# Designing a minibinder for a DUF1617 domain-containing protein from Actinomycetes

Target sequence: MKIWIANKHLTGLTELLAAMSLKPGPSRARTKLLDLVRQATKRFSDDEYELVTQYASLNENGKPRIDAGGTFSLACPEKAPEFFSARQSLFDSLAEVSGPTYQNHLQEVKSLIETYQGELAGQQAEAFCALSEAVEQAISKGETS

Starting binder sequence: NNSINKNGKFSFSKKLAKLLLLLLFVDIDEDDPDFRRLKARGKREFKKAKTYEEQMEVVKKYEEKLKKLKEKKEQQ

Predicted structure:
């Protein structure tokens, strides 16, 4: 399977998929998709950490001072517009959500999307839309896994 | 999308470390007490972490512990 989803949607997508109550077949499709989303989320987290390292106040070891709540300060506050621009570009960039799963996994995810009856709002609604578009694009390009 | 909090500090995507921990346990046997205890310990250690690096070390630690537990269960 290979689909492309903007980094900014990975959190909402994870929360949406994890919260779905599904019969065993669709539940397998959702769970195998979540494993691929986890891998993309790790790459996104590493990329954001590296970006923050370039702009944040650093400790003695050259690592950014980020607390458990995810809070940090810029080393040069006047560079805040530059930092926000770079972060927005990262968040808007497409993440590759891909890997070997099983035959017809993409079609099972499409069926899951088409039959979903839960209410959607906020970040989860945006993530659902992004997932639906990514699956349609993958099918139109002849992706089979 | 606005990363500035009340104190003029910036916010890293703080949910990602927690999501990575929770995603480790998506595909486990929830009825198996060994898996349930491992998940509970991971969540507890994650809460005690004081920095992002400590949170990510907990994620790495429990990823390895989960891998070993799955291998052990497959050999039974």
């Amino acid at each position: 399977m290979k689909i492309w989803i903007a980094n900014k949607h990975l959190t909402g997508l994870t929360e949406l998929l994890a919260a779905m109550s599904l019969k065993p077949g669709p539940s397998r499709a959702r769970t195998k998709l979540l494993d691929l989303v986890r891998q993309a989320t790790k790459r996104f987290s590493d990329d954001e950490y590296e970006l923050v390292t370039q702009y944040a106040s650093l400790n003695e070891n050259g690592k950014p001072r980020i607390d458990a709540g995810g809070t940090f300060s810029l080393a040069c506050p006047e560079k805040a517009p530059e930092f926000f621009s770079a972060r927005q570009s990262l968040f808007d960039s497409l993440a590759e959500v891909s890997g070997p799963t099983y035959q017809n996994h993409l079609q099972e995810v499409k069926s899951l999307i088409e039959t979903y009856q839960g209410e959607l709002a906020g970040q989860q609604a945006e993530a659902f839309c992004a997932l639906s578009e990514a699956v349609e694009q993958a099918i139109s390009k002849g992706e089979t896994s | 999308n606005n990363s500035i909090n009340k104190n003029g500090k910036f916010s890293f995507s703080k949910k990602l470390a927690k999501l990575l921990l929770l995603l480790l346990f998506v595909d486990i046997d929830e009825d198996d007490p060994d898996f349930r205890r491992l998940k509970a310990r991971g969540k507890r250690e994650f809460k005690k972490a004081k920095t992002y690096e400590e949170q990510m070390e907990v994620v790495k630690k429990y990823e390895e512990k989960l891998k070993k537990l799955k291998e052990k269960k497959e050999q039974q």

Every structure and binding effect described here is predicted by computation, not measured.

## 1. S3F

S3F leaves the modelled interaction about as strong as in the starting design, which remains the reference. In the binder's N-terminal loop, S3 hydrogen-bonds to target R87. Phenylalanine gives up that bond and instead rests against target F84 and R87, so the polar and nonpolar contacts seem to be of similar value here.

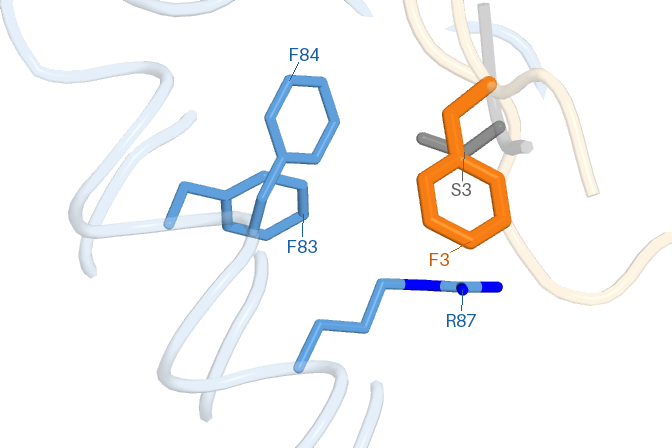
S3F is shown with the old side chain in gray, the new one in orange, and target F83, F84 and R87 in blue. The close-ups each come from a single predicted structure, whose polar contacts are dashed; the description keeps to bonds found in a majority of the models.

## 2. S13K

With S13K, predicted binding hardly changes, and the reference stays. The serine, in the loop before the binder's first helix, makes backbone and side-chain hydrogen bonds to target E48. Lysine lies against target F91 instead of pairing with that glutamate. Nearby, binder K14 replaces K15 against target T11, and K15 loses its salt bridge to target E15. The loop apparently can exchange these contacts at little cost.

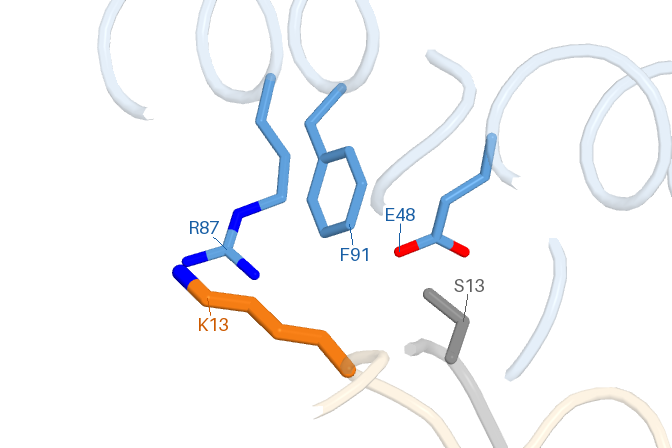
S13K is shown beside target E48, R87 and F91.

## 3. K9G

K9G makes no appreciable difference to the modelled interaction and is not kept. Binder loop residue K9 leans on target T71, whereas glycine only grazes T71 and F72. The backbone hydrogen bond from binder S11 to target R87 also disappears. Since the entire side chain can go, the lysine probably contributes little.

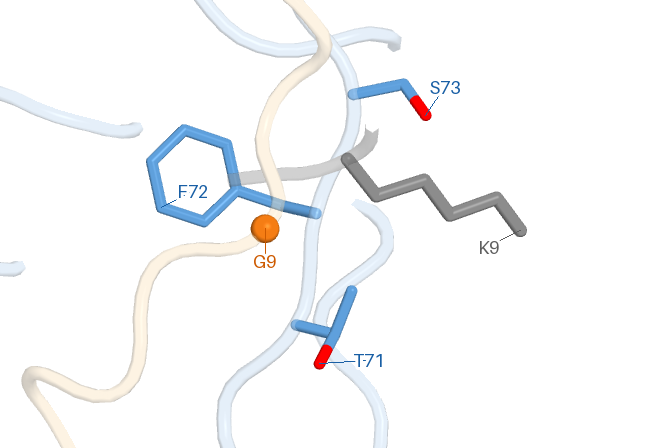
K9G is shown with target T71, F72 and S73.

## 4. L23D+V26N

L23D+V26N weakens the modelled interaction, so the reference is unchanged. L23, on the binder's first helix, sits against target T14, L34 and R38, and V26, in the following loop, touches target T31 and L34. The mutant cannot be placed on the target with confidence, leaving no new contacts to interpret. Polar groups are plausibly a poor cover for target L34, but this design cannot separate the two mutations.

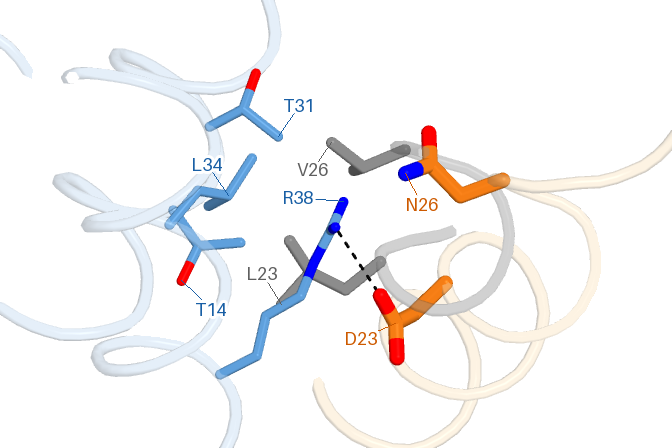
L23D+V26N is shown with target T14, T31, L34 and R38.

## 5. M56R

M56R makes the modelled interaction stronger, and this design becomes the reference. M56, on the binder's third helix, has no lasting contact with the target. Arginine forms a salt bridge with target D46 and lies against target Y49. Its long chain and flat, positive tip suit an acid next to an aromatic ring, which likely explains the gain. Elsewhere, binder Y52 adds a backbone hydrogen bond to target D67, while binder S13 loses its bonds to target E48.

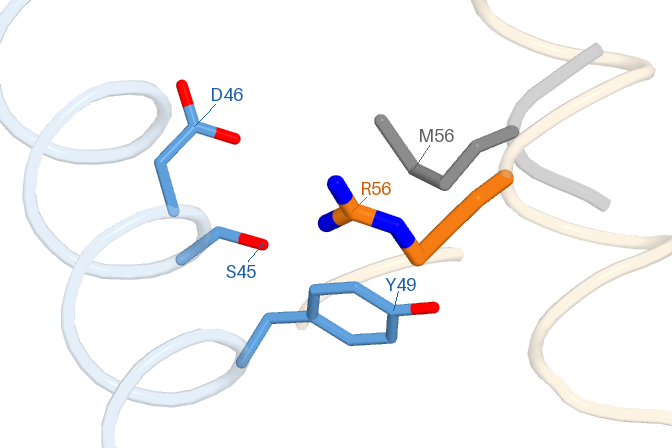
M56R is shown near target S45, D46 and Y49.

## 6. L23E

Predicted binding weakens with L23E, and the mutation is dropped. Binder L23 again loses its place against target T14, L34 and R38, and no reliable bound arrangement emerges. This time V26 is intact, so an acid at position 23 is enough to do harm. Although target R38 might seem to invite a negative charge, both acidic variants suggest that nonpolar packing matters more here.

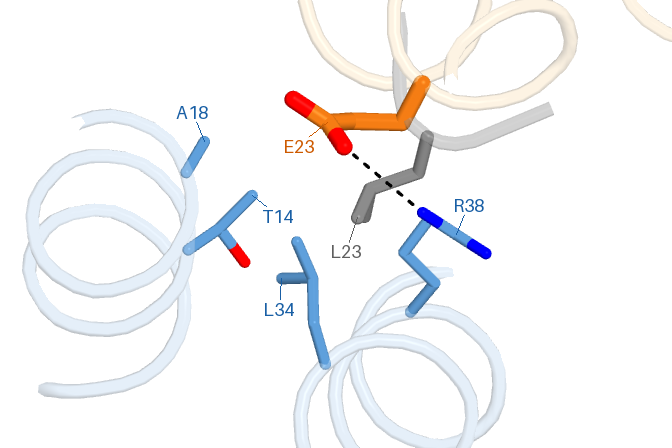
L23E is shown with target T14, A18, L34 and R38.

## 7. F10Y

F10Y has little effect on the modelled interaction and is not carried forward. Binder loop residue F10 shares a backbone hydrogen bond with target F72, and its ring nestles among target F72, L74, F83 and F84. Tyrosine keeps all of this except the F83 contact. Its hydroxyl finds no hydrogen-bond partner on the target, so this hydrophobic patch appears to tolerate it without rewarding it.

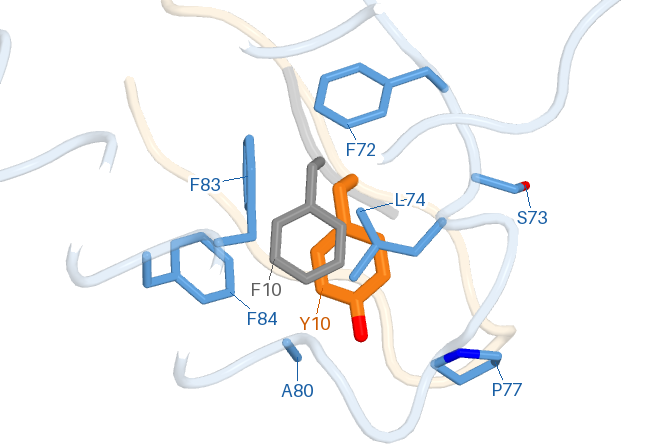
F10Y is shown among target residues including F72, L74, F83 and F84.

## 8. F12Y

For F12Y, the modelled interaction holds about level, and the reference stands. Binder loop residue F12 contacts target E48, V52, I66 and G70, with a backbone hydrogen bond to G70. Tyrosine retains these, reaches target Y49 and F72, and hydrogen-bonds to the Y49 backbone. Binder S13 regains a bond to target E48, but binder I4 leaves target F84 and binder E53 loses its salt bridge with target K63. These gains and losses may cancel.

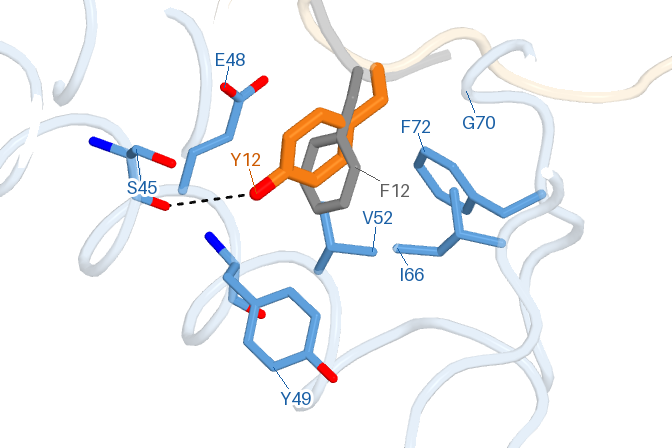
F12Y is shown with target residues including E48, Y49, V52, I66, G70 and F72.

## 9. L16M+E53N

L16M+E53N strengthens the modelled interaction, and both mutations enter the reference. On the binder's first helix, L16 touches target F44 and S45, and the longer, more flexible methionine also reaches target T41. On the third helix, E53 hydrogen-bonds to target Y49 and forms a salt bridge with target K63. Asparagine gives up the salt bridge but keeps the Y49 bond, packs against that tyrosine and hydrogen-bonds to the backbone of target P64. Binder K50 loses its backbone bond to target A68. Either mutation, or both, could account for the gain.

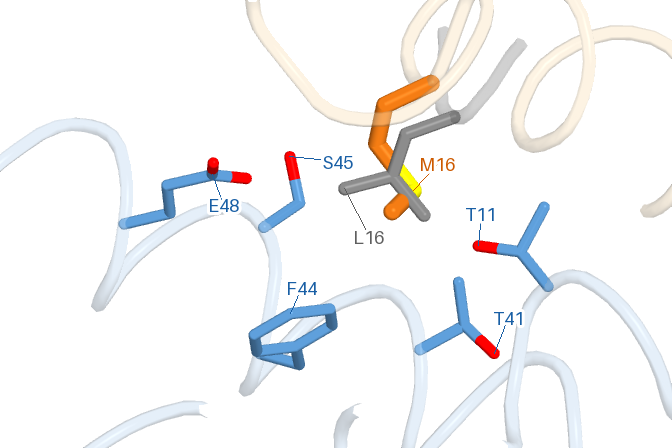
L16M is shown with target T11, T41, F44, S45 and E48.

## 10. N5H

N5H neither strengthens nor weakens predicted binding appreciably, so N5 stays. This asparagine in the binder's N-terminal loop makes no consistent target contact. Histidine settles against target F84, while binder Q55 loses a hydrogen bond to the backbone of target A68. As with S3F, bringing another ring to F84 yields no net benefit.

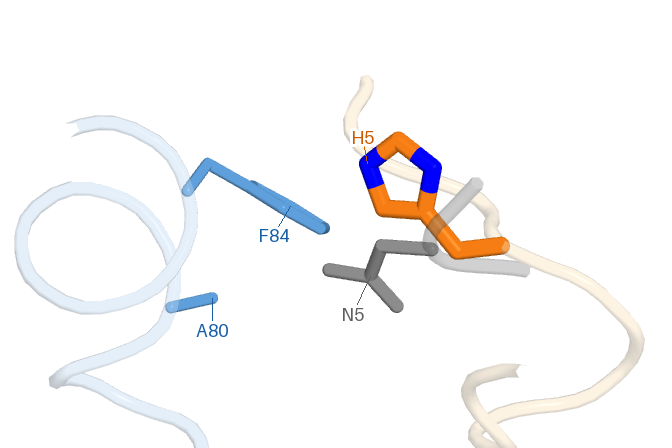
N5H is shown near target A80 and F84.

## 11. T51D

The modelled interaction gets stronger with T51D, which joins the reference. T51, just before the binder's third helix, only brushes target I66, D67 and A68. Aspartate sits against target D67. Binder N53 also gains contact with target K63, and binder E63 adds a salt bridge with target K42. An acid beside another acid does not readily explain the improvement. Aspartate often caps the start of a helix, so better positioning of this helix is one possibility.

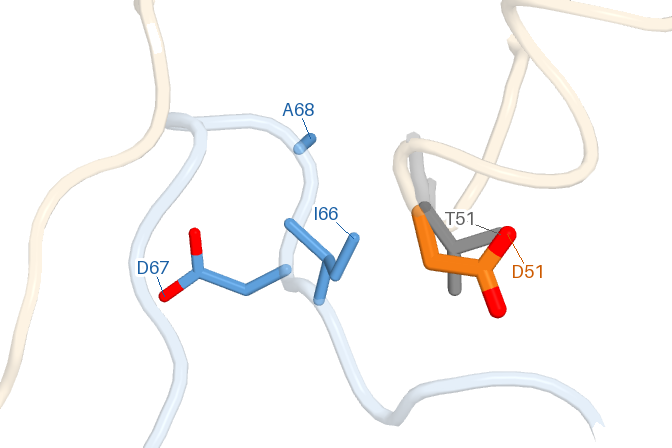
T51D is shown alongside target I66, D67 and A68.

## 12. E63K

E63K gives a weaker modelled interaction and is set aside. Binder E63, on the third helix, forms salt bridges with target R38 and K42. Lysine has no stable target contact, as expected of a positive charge facing basic residues, and this reversal probably drives the loss. Binder I4, L19 and D27 also lose their contacts with target F84, T11 and T31, respectively. A new salt bridge between binder E57 and target K63 does not compensate.

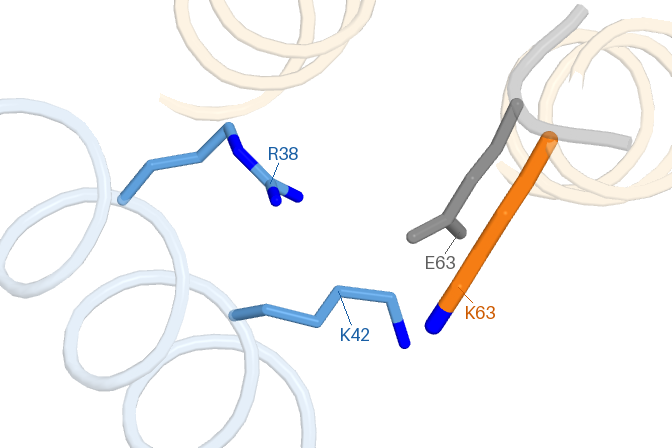
E63K in the binder is shown opposite target R38 and K42.

## 13. K9Q

K9Q leaves predicted binding essentially where it was, and the reference keeps K9. Here the binder's lysine touches target T71 and hydrogen-bonds to target S73. Glutamine preserves only the T71 contact. Together with K9G, this suggests that neither charge nor side-chain length matters much at this loop position.

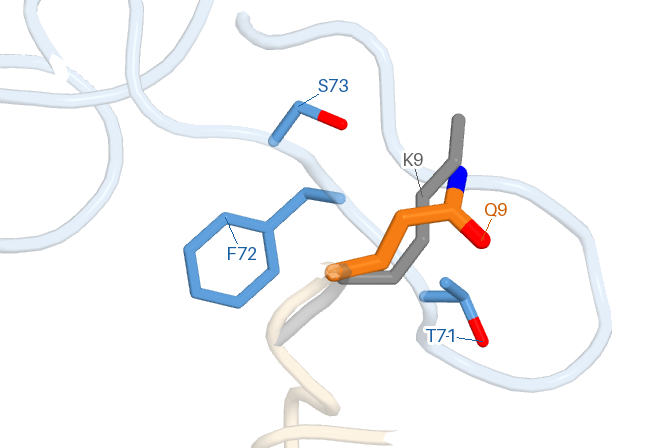
K9Q is shown with target T71, F72 and S73.

## 14. N1S+L19K

N1S+L19K produces no clear shift in the modelled interaction, and neither mutation is retained. At the binder's N-terminus, N1 skims target R87, F91 and Q123, while serine makes no persistent contact. On the first helix, L19 rests on target T11 and T14. Lysine keeps the T11 contact and trades T14 for a salt bridge with target E15. Binder L24 gains contact with target R38, and binder E63 still touches target K42 but loses that salt bridge. Position 19 seems able to accommodate a charge, at least in this pairing.

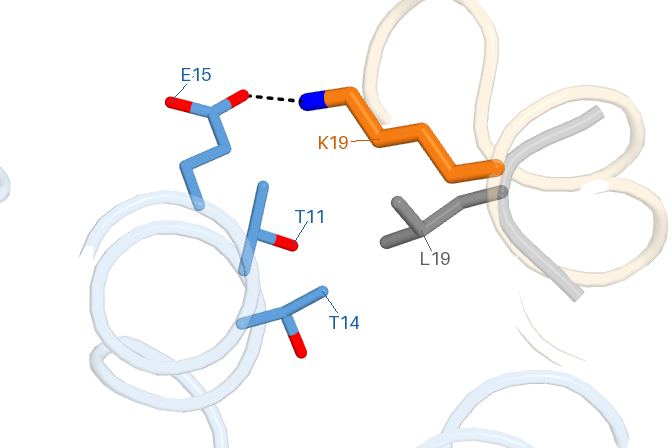
L19K is shown with target T11, T14 and E15.

## 15. R56M

Under R56M, which restores the starting residue, the modelled interaction weakens, so the reference keeps R56. Methionine loses the arginine's salt bridge to target D46 and its packing against target Y49. Binder N53 also lets go of target K63 and P64. Hydrogen bonds return between binder S13 and target E48 and between binder Y52 and target S45, but they do not make up the difference. The arginine thus still appears to matter after the intervening mutations.

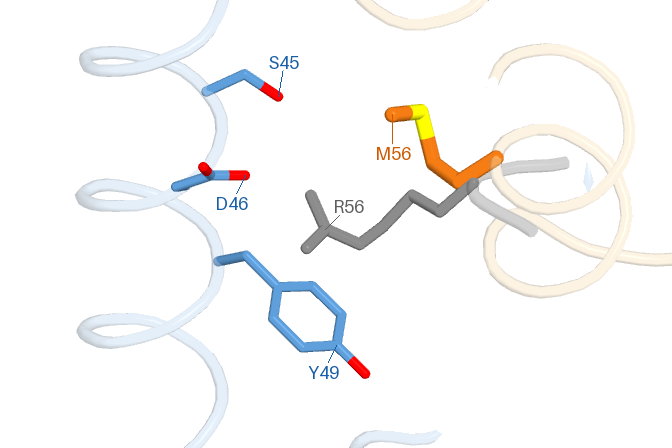
R56M is shown near target S45, D46 and Y49.

## 16. F12I

F12I strengthens the modelled interaction and becomes part of the reference. In this background, binder F12 contacts target E48, Y49, V52, I66, G70 and F72. The smaller isoleucine no longer reaches Y49 or V52 but keeps the rest, including the backbone hydrogen bond to G70. The contacts alone do not explain the gain. A β-branched residue may favor the extended backbone that pairs with the target's loop, an advantage neither phenylalanine nor tyrosine would offer to the same degree.

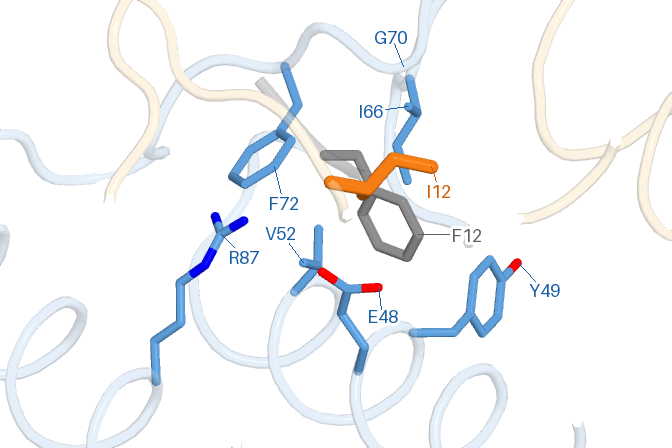
F12I is shown among target residues including E48, Y49, V52, I66, G70 and F72.

## What the target wants from a binder

The best design carries F12I+L16M+T51D+E53N+M56R. Its predicted binding is far stronger than that of the starting design, and its interface is modelled with confidence.

Final binder sequence: NNSINKNGKFSISKKMAKLLLLLLFVDIDEDDPDFRRLKARGKREFKKAKDYNEQREVVKKYEEKLKKLKEKKEQQ

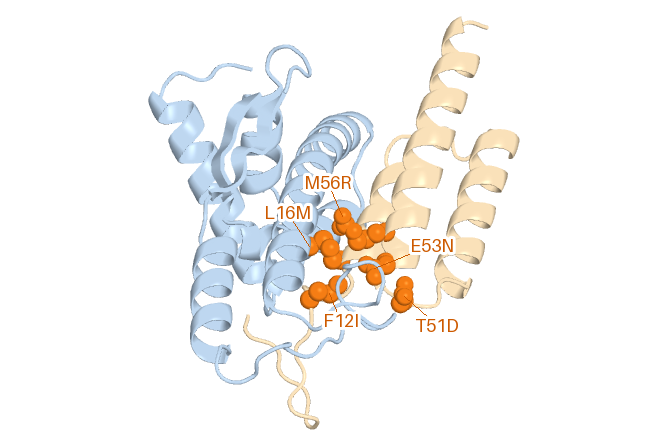
The final complex is shown with the target in pale blue, the binder in pale orange, and the side chains that differ from the start as orange spheres.

The predictions favor a binder that grips the target's loop through backbone hydrogen bonds, from binder positions 10 and 12 to target F72 and G70, and from binder Y52 to target I66 and D67. Position 10 suits an aromatic ring, either phenylalanine or tyrosine, against target F72, L74 and F84. At position 12, isoleucine does better than the phenylalanine it replaces, while tyrosine adds nothing.

Along the target's helices, the favored design presents nonpolar side chains: binder M16 against target T41, F44 and S45, L20 against T41 and K42, L23 against T14 and R38, and V26 against T31 and L34. Of these, only position 23 is tested alone, and the predictions argue against an acid there.

On the binder's third helix, they favor complementary charges, with arginine at 56 facing target D46 and Y49 and glutamate at 63 facing target R38. Methionine at 56 and lysine at 63 are the substitutions to avoid. Aspartate is favored at 51, while asparagine at 53 and methionine at 16 are supported only as a pair. The mutations tried at binder positions 1, 3, 5, 9, 13 and 19 leave predicted binding about level, even where they add a contact.